A loop glutamate stands out at this site, offering a negative charge beside a strand rich in valine and methionine and a partly hydrophobic helix. It belongs to our target, the Phage-Barnase-EndoU-ColicinE5/D-RelE like nuclease 2 domain-containing protein from Aeromonas.

Target sequence: MELEDLKGLGVEKRLPAIEQEPPAATQEDAVAVLVSKFGFVGNEASVMMVTPVGDIQVCRGSLPHIVEKRPHARERYVNHAIVTLQNPFEVWEVAYDDGSYRYAFIGTFEERNMMLVVATITPDKILWNFMQSEAKSMNKHRHGKLVYARHK

The binder is a 123-residue nanobody, starting as: ELQLVESGGGLVQAGGSLTVSCAASGFRLFNFITGWSRQAPGKERELVAMINIIGQTDYADTVEGRFTISRDNAKNTLYLQMNSLKPEDTAMYYCVAARGLGGGLTLNSIEYWGQGTQVTVSG

Predicted structure:
């Protein structure tokens, strides 16, 4: 299968530019941004995100892991992550060394913004991580089984 | 069981304002692109407003600047605020939803329709 060149994508294959959320002052505030934007209400422990490859669970207890490695960074891209889950350019099923599989959702946006969203597959489909990235860095995630492509 | 139930329609004078609302049950509006479609007597249905899951909105040219779509995720309710109403806005207004896979909401992509609420704008 011949892969599309992410650096040279035509504008018609990119979603409109999205505004970032403001950077949060603390990790606790960053988690609160994610809780709000993923649509948790009350004391819900998880919410479901509908995606082209099925429902992906977002667990409230897992959200600190997403923001803790890069303070003031990941929460800014929560809208890009949500849109990438719902309307990815590609989704890859990727095997990991521990025998597990994960989805890699590739998001493409105007102004050359790229988004990676990773979800587990086994034992449950759960949002694992997301990050803004550059086209060059994205190609390493485009392997294994292509399970969805928006333009094919 | 997935349902969309509209309310708030009625008779209003031209130039007036009205808000219609749509309560969703059986699913979270957050997971869908949602919007409002309308059908005037003798006319085809048209999409008038939409809002996606991150809150971006889009409007038909005929209503832009006058209508505002919004959503309350805690109440699982979609709203349409209609200002500066004209007699040609008279229609049955339907709450609509689709999963939004492939980027947008079109009449052909709508998966769920409410029963409608009548808005009548008198002269």
């Amino acid at each position: 299968m011949e892969l599309e060149d992410l650096k040279g994508l035509g504008v018609e294959k990119r979603l409109p530019a999205i505004e970032q959320e403001p950077p949060a002052a603390t990790q606790e505030d960053a988690v609160a941004v994610l809780v709000s934007k993923f649509g948790f209400v009350g004391n819900e422990a998880s919410v479901m995100m509908v995606t082209p490859v099925g429902d992906i669970q977002v667990c409230r207890g897992s959200l600190p892991h997403i923001v803790e490695k890069r303070p003031h960074a990941r929460e800014r891209y929560v809208n890009h992550a949500i849109v990438t889950l719902q309307n990815p350019f590609e989704v890859w099923e990727v095997a990991y060394d521990d025998g597990s599989y994960r989805y890699a959702f590739i998001g493409t946006f105007e102004e050359r913004n790229m988004m990676l969203v990773v979800a587990t597959i086994t034992p449950d489909k759960i949002l694992w991580n997301f990050m803004q990235s550059e086209a060059k860095s994205m190609n390493k995630h485009r392997h294994g089984k292509l399970v969805y492509a928006r333009h094919k | 069981e997935l349902q969309l139930v509209e309310s708030g329609g009625g008779l209003v004078q031209a130039g007036g304002s009205l808000t219609v609302s749509c309560a969703a049950s059986g699913f979270r509006l957050f997971n869908f692109i949602t919007g409002w479609s309308r059908q005037a007597p003798g006319k085809e249905r048209e999409l008038v407003a939409m809002i996606n899951i991150i809150g971006q909105t889009d409007y038909a040219d005929t209503v832009e600047g006058r209508f505002t779509i919004s959503r309350d995720n805690a109440k699982n309710t979609l709203y349409l605020q209609m200002n500066s109403l004209k007699p040609e806005d008279t229609a049955m207004y339907y709450c609509v939803a689709a999963r939004g896979l492939g980027g947008g909401l079109t009449l052909n992509s709508i998966e769920y329709w409410g029963q409608g609420t009548q808005v009548t704008v008198s002269g």

Numbering runs sequentially along each chain, without an antibody scheme. All structures and effects here come from computation, not experiment. Each variant is built on the best design so far, the baseline, and compared with it.

## Proline at 28

We begin in CDR1 with R to P at position 28. The arginine forms a salt bridge with that glutamate, target E44, and hydrogen-bonds to the backbone of target G39. After the replacement, predicted affinity is lower. No reliable pose emerges, but proline could supply neither interaction.

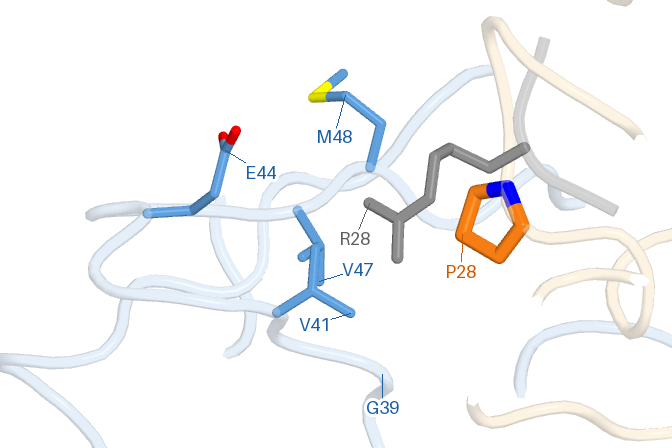
R to P at position 28 near target G39 and E44, with the old side chain gray, the new one orange and target residues blue. Only one of the repeated predictions is pictured each time, with dashes for its possible hydrogen bonds; a bond that most other predictions lack is treated as absent in the text.

## Phenylalanine at 54

Next is I to F at position 54, in CDR2, where isoleucine rests against target I18, N79, I82 and V83. Modelled binding comes out weaker than for the baseline. The ring's placement is uncertain; it may not fit the way this baseline sits.

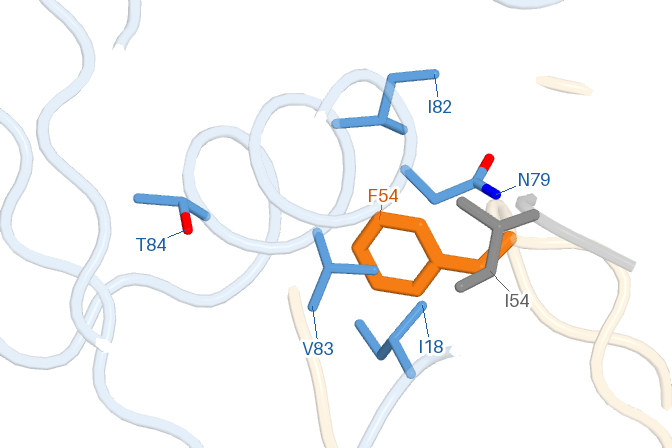
I to F at position 54, overlaid on the baseline pose near target I18, N79, I82 and V83.

## Glutamine at 31

N to Q at position 31 lengthens a CDR1 residue that hydrogen-bonds to the backbone of target M48 and V50 and leans on V50. This produces looser predicted binding. The geometry is unresolved, though the longer amide may overshoot its partners in this setting.

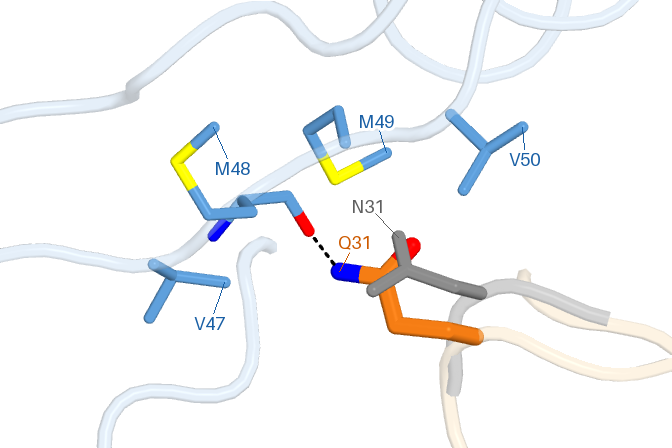
N to Q at position 31 beside target M48, M49 and V50.

## Serine at 54

I to S at position 54 replaces the side chain lying among target I18, N79, I82 and V83. It is predicted to impair binding. There is no dependable pose, but small, polar serine would presumably give up hydrophobic contact.

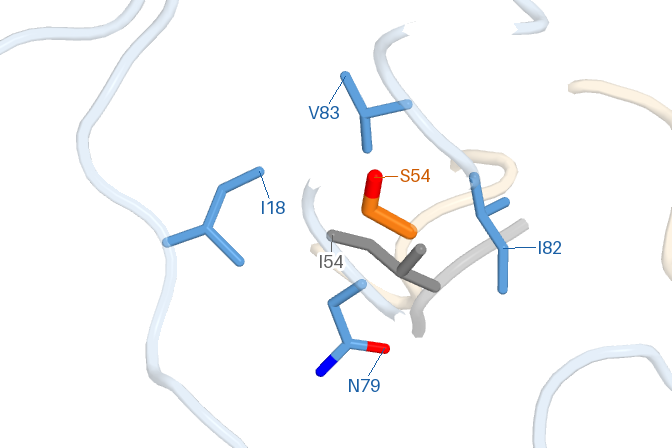
I to S at position 54, overlaid on the baseline pose near target I18, I82 and V83.

## Positions 31 and 56

This variant pairs N to L at position 31 with Q to E at position 56. The asparagine bonds to the target strand, while the CDR2 glutamine only grazes target A17 and I18. Afterwards, computed affinity is lower. The new contacts are unclear. Leucine's side chain cannot hydrogen-bond, but the added charge could also matter.

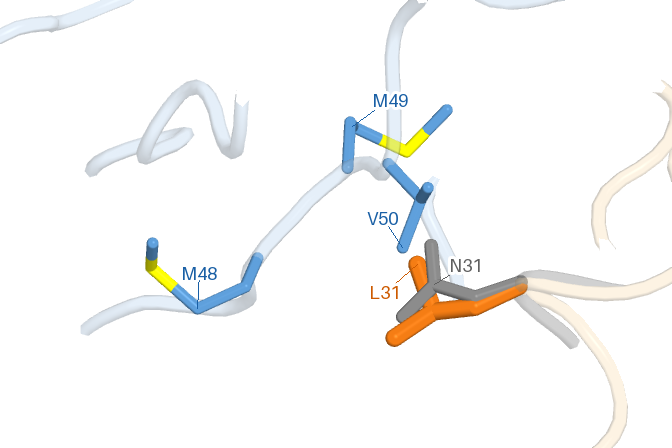
N to L at position 31, overlaid on the baseline pose beside target M48, M49 and V50.

## Positions 31 and 54

Here N to L at position 31 comes with I to W at position 54, altering residues that meet target M48 and V50 and the patch around target I82, respectively. Predicted binding comes out weaker. Without a trustworthy pose, lost hydrogen bonds and excess bulk both remain plausible.

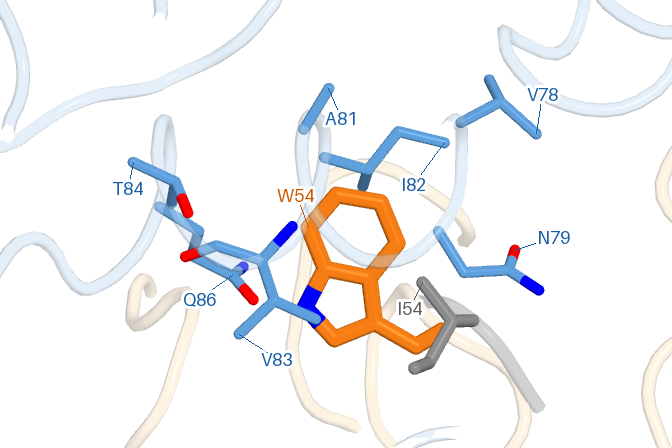
I to W at position 54, overlaid on the baseline pose near target N79, I82 and V83.

## Histidine at 99

In CDR3, R to H at position 99 changes a residue that lies against target V50 and bonds through its own backbone to target Q86. The result is looser modelled binding. Histidine cannot be placed with confidence, and may lack arginine's reach.

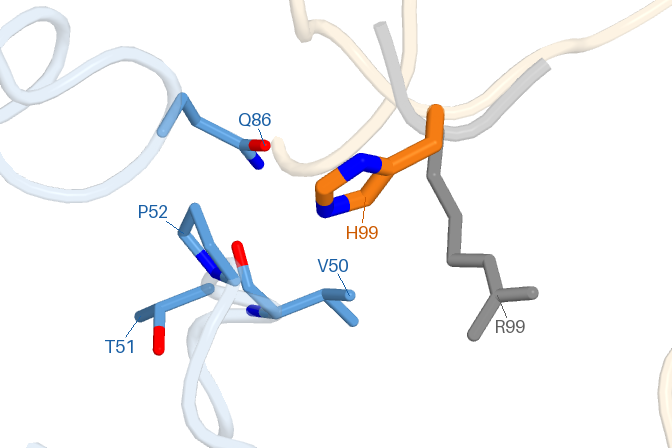
R to H at position 99 near target V50 and Q86.

## Positions 28, 30 and 103

R to N at position 28, F to L at position 30 and G to S at position 103 arrive together. The arginine holds target G39 and E44, the phenylalanine contacts target K37, F38, G39 and M49, and the glycine brushes target N87. The combination impairs predicted binding. Its pose is uncertain, and the lost salt bridge is only one suspect.

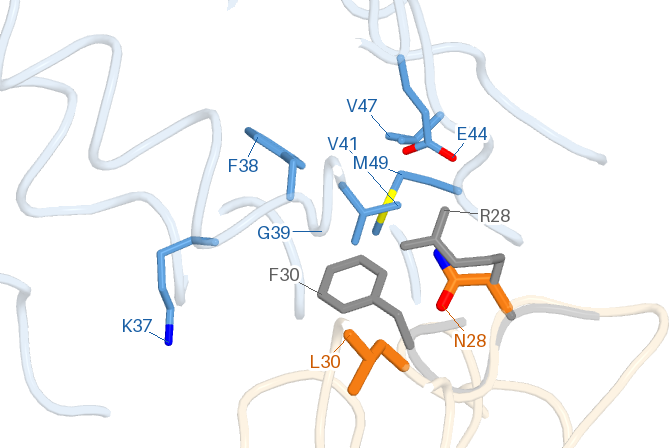
F to L at position 30 and R to N at position 28, overlaid on the baseline pose near target F38, G39 and E44.

## Leucine at 54

I to L at position 54 puts an isomer where isoleucine meets target I18, N79, I82 and V83. Expected affinity is lower. No clear pose explains this, although branching may matter here.

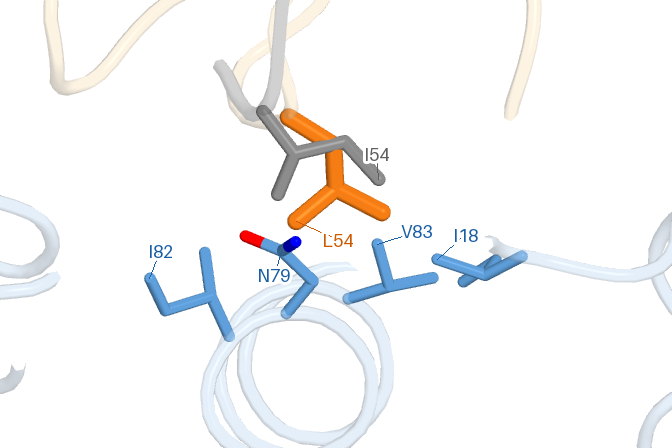
I to L at position 54, overlaid on the baseline pose near target I18, N79, I82 and V83.

## Tyrosine at 28

R to Y at position 28 exchanges the partner of target G39 and E44 for an aromatic residue. Computed binding comes out weaker. The contacts are undetermined, but tyrosine, like proline and asparagine, offers the glutamate no positive charge.

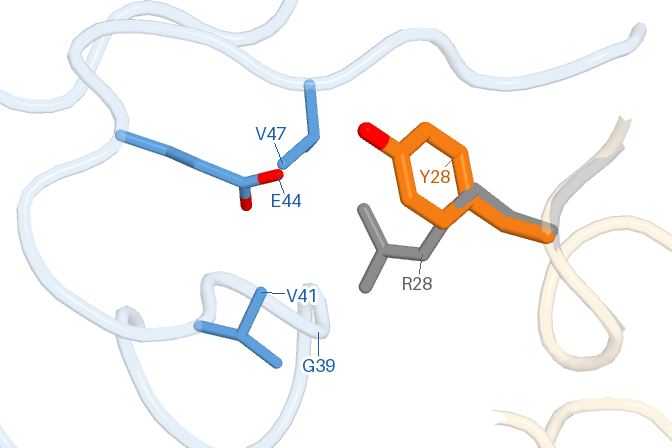
R to Y at position 28, overlaid on the baseline pose near target G39 and E44.

## Positions 27, 31 and 100

Still on the starting design, we have F to Y at position 27, N to Q at position 31 and G to Y at position 100. Only the asparagine has steady contacts beforehand, with target M48 and V50. Together they produce tighter predicted binding, and this becomes the baseline.

The pose shifts. Binder Y27 lies against target M48, V50 and D55, hydrogen-bonding to D55, and binder Y100 reaches target V83. Binder Q31 keeps both strand hydrogen bonds, touches target M49 and bonds through its backbone to target Q86. Binder I53 and I54 leave target I82, and I54 also leaves target I18. Since glutamine alone fares worse, the tyrosines probably contribute, but neither is tested separately.

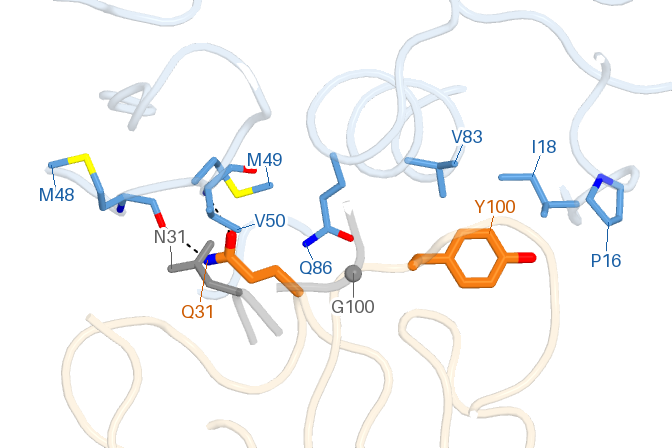
N to Q at position 31 and G to Y at position 100, with target M48, V50, V83 and Q86.

## Tyrosine at 31

Q to Y at position 31 replaces the amide bonded to the backbone of target M48 and V50. It severely impairs predicted binding. No convincing pose results; the ring probably cannot reproduce those bonds in the space available.

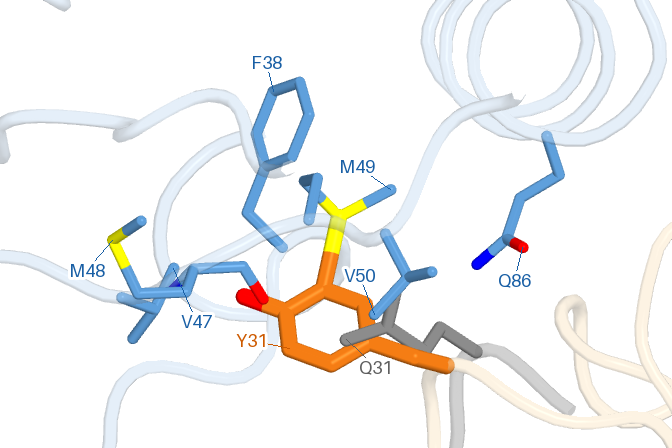
Q to Y at position 31 near target M48, V50 and Q86.

## Positions 30 and 100

F to W at position 30 accompanies Y to D at position 100. The phenylalanine touches target K37, F38 and G39, and the tyrosine target V83. After both, modelled affinity is far lower. The structure is uncertain, and either crowding by tryptophan or a charge beside valine could be responsible.

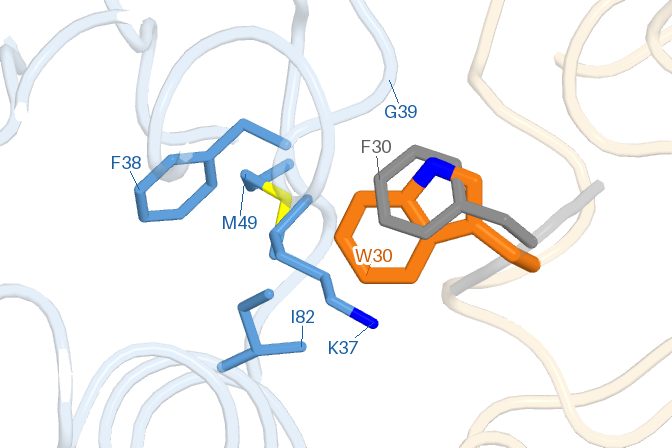
F to W at position 30 near target K37, F38 and G39.

## Phenylalanine at 53

I to F at position 53 enlarges a CDR2 residue that just skims target I82 and V83. Predicted binding comes out about equal, so isoleucine stays. The ring settles against target N79 and V83, apparently without net benefit.

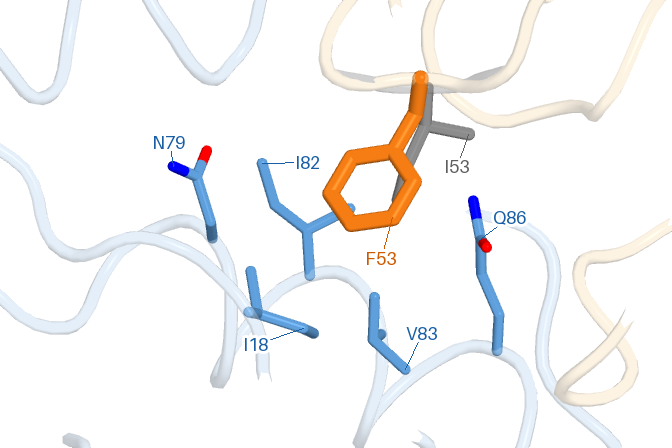
I to F at position 53 near target N79, I82 and V83.

## Position 54 revisited

I to F at position 54 returns, with the isoleucine now resting only on target N79. This time it produces tighter computed binding and is carried forward. The ring contacts target I18, N79 and V83, suggesting that the shifted pose leaves room that the original did not.

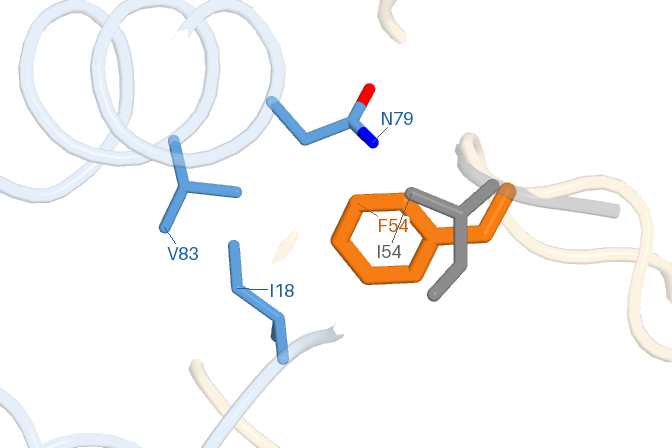
I to F at position 54 with target I18, N79 and V83.

## Valine at 30

F to V at position 30 removes a ring that now lies against target F38, G39, V47 and M49. It improves predicted binding and joins the baseline. Valine only grazes target S36 through G39, and binder Q31 loses its bonds to target M48 and V50. However, binder R28 gains contact with target G39 and V47, including a hydrogen bond to the G39 backbone. A smaller neighbour may let the arginine settle closer.

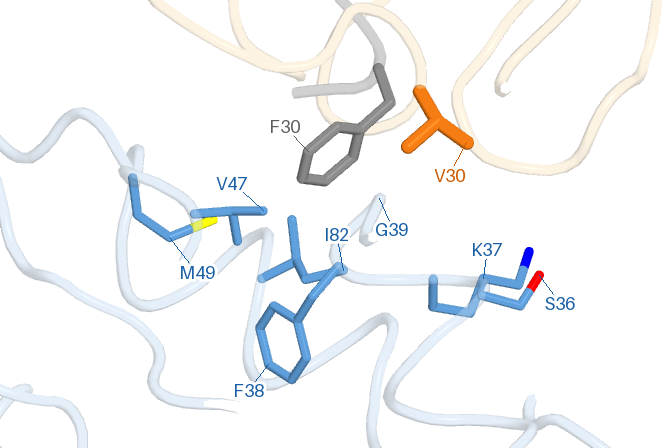
F to V at position 30 near target F38, G39, V47 and M49.

## Positions 98 and 104

A to G at position 98 and G to D at position 104 alter CDR3 residues with no persistent target contact. Computed affinity is higher afterwards, and both are kept. Neither new residue steadily touches the target, although binder Q31 regains its bond to target M48. The effect seems indirect and cannot be assigned to either replacement.

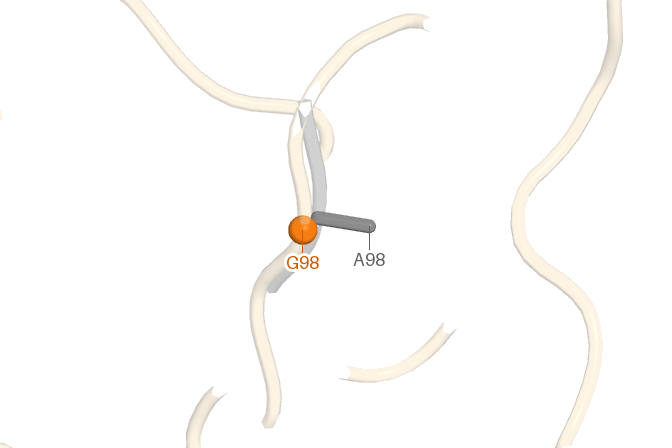
A to G at position 98, with no target residue near enough to draw.

## Leucine at 28

R to L at position 28 replaces an arginine that now contacts target G39, V41 and V47, bonds to the G39 backbone and pairs with target E44. Predicted binding comes out far weaker. Leucine still touches target G39 and V47 but loses the rest, and binder Y100 loses target I18. Hydrophobic contact alone appears insufficient here.

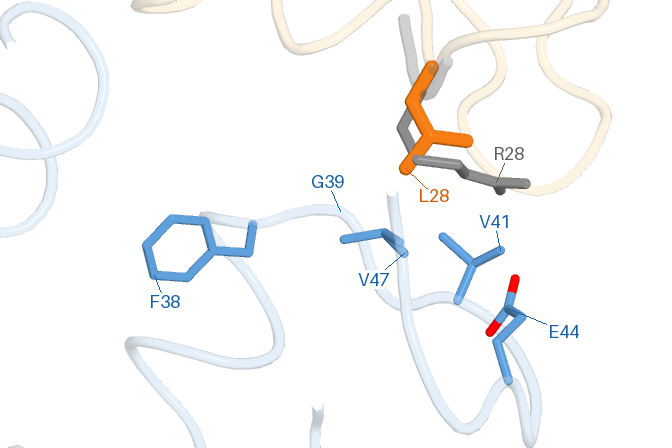
R to L at position 28 near target G39, V41, E44 and V47.

## What the target wants

The best design carries Y27, V30, Q31, F54, G98, Y100 and D104. It is predicted to bind far better than the start, with a confidently modelled interface.

Final sequence: ELQLVESGGGLVQAGGSLTVSCAASGYRLVQFITGWSRQAPGKERELVAMINIFGQTDYADTVEGRFTISRDNAKNTLYLQMNSLKPEDTAMYYCVAGRYLGGDLTLNSIEYWGQGTQVTVSG

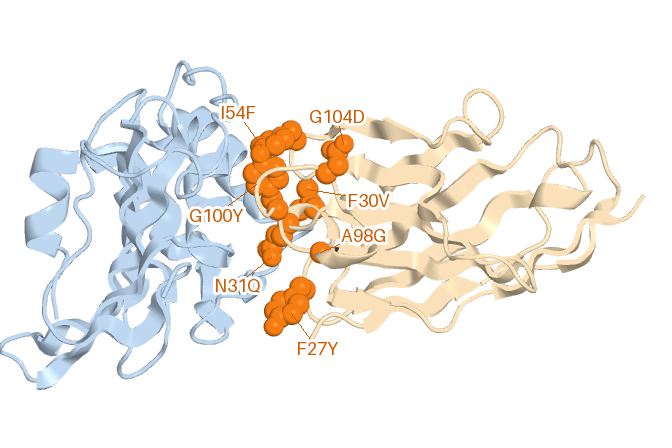
The final complex, with the target pale blue, the binder pale orange and side chains that differ from the start as orange spheres.

The predictions favor arginine at binder position 28 to pair with target E44, and an amide at 31 to bond to the target backbone, finally at F38 and M48. Glutamine serves there alongside tyrosines at 27, facing target M48, V50 and D55, and at 100, covering target I18 and V83. Arginine at 99, against target V50 and Q86, is preferred over histidine. In the shifted pose, the models also favor a small hydrophobic residue at 30 and phenylalanine at 54, against target I18 and N79.

They argue against uncharged residues at 28 and an aromatic ring at 31, and, less cleanly, against tryptophan at 30 or aspartate at 100. Size preferences appear to depend on the pose, so a replacement rejected once is worth revisiting after the binder moves.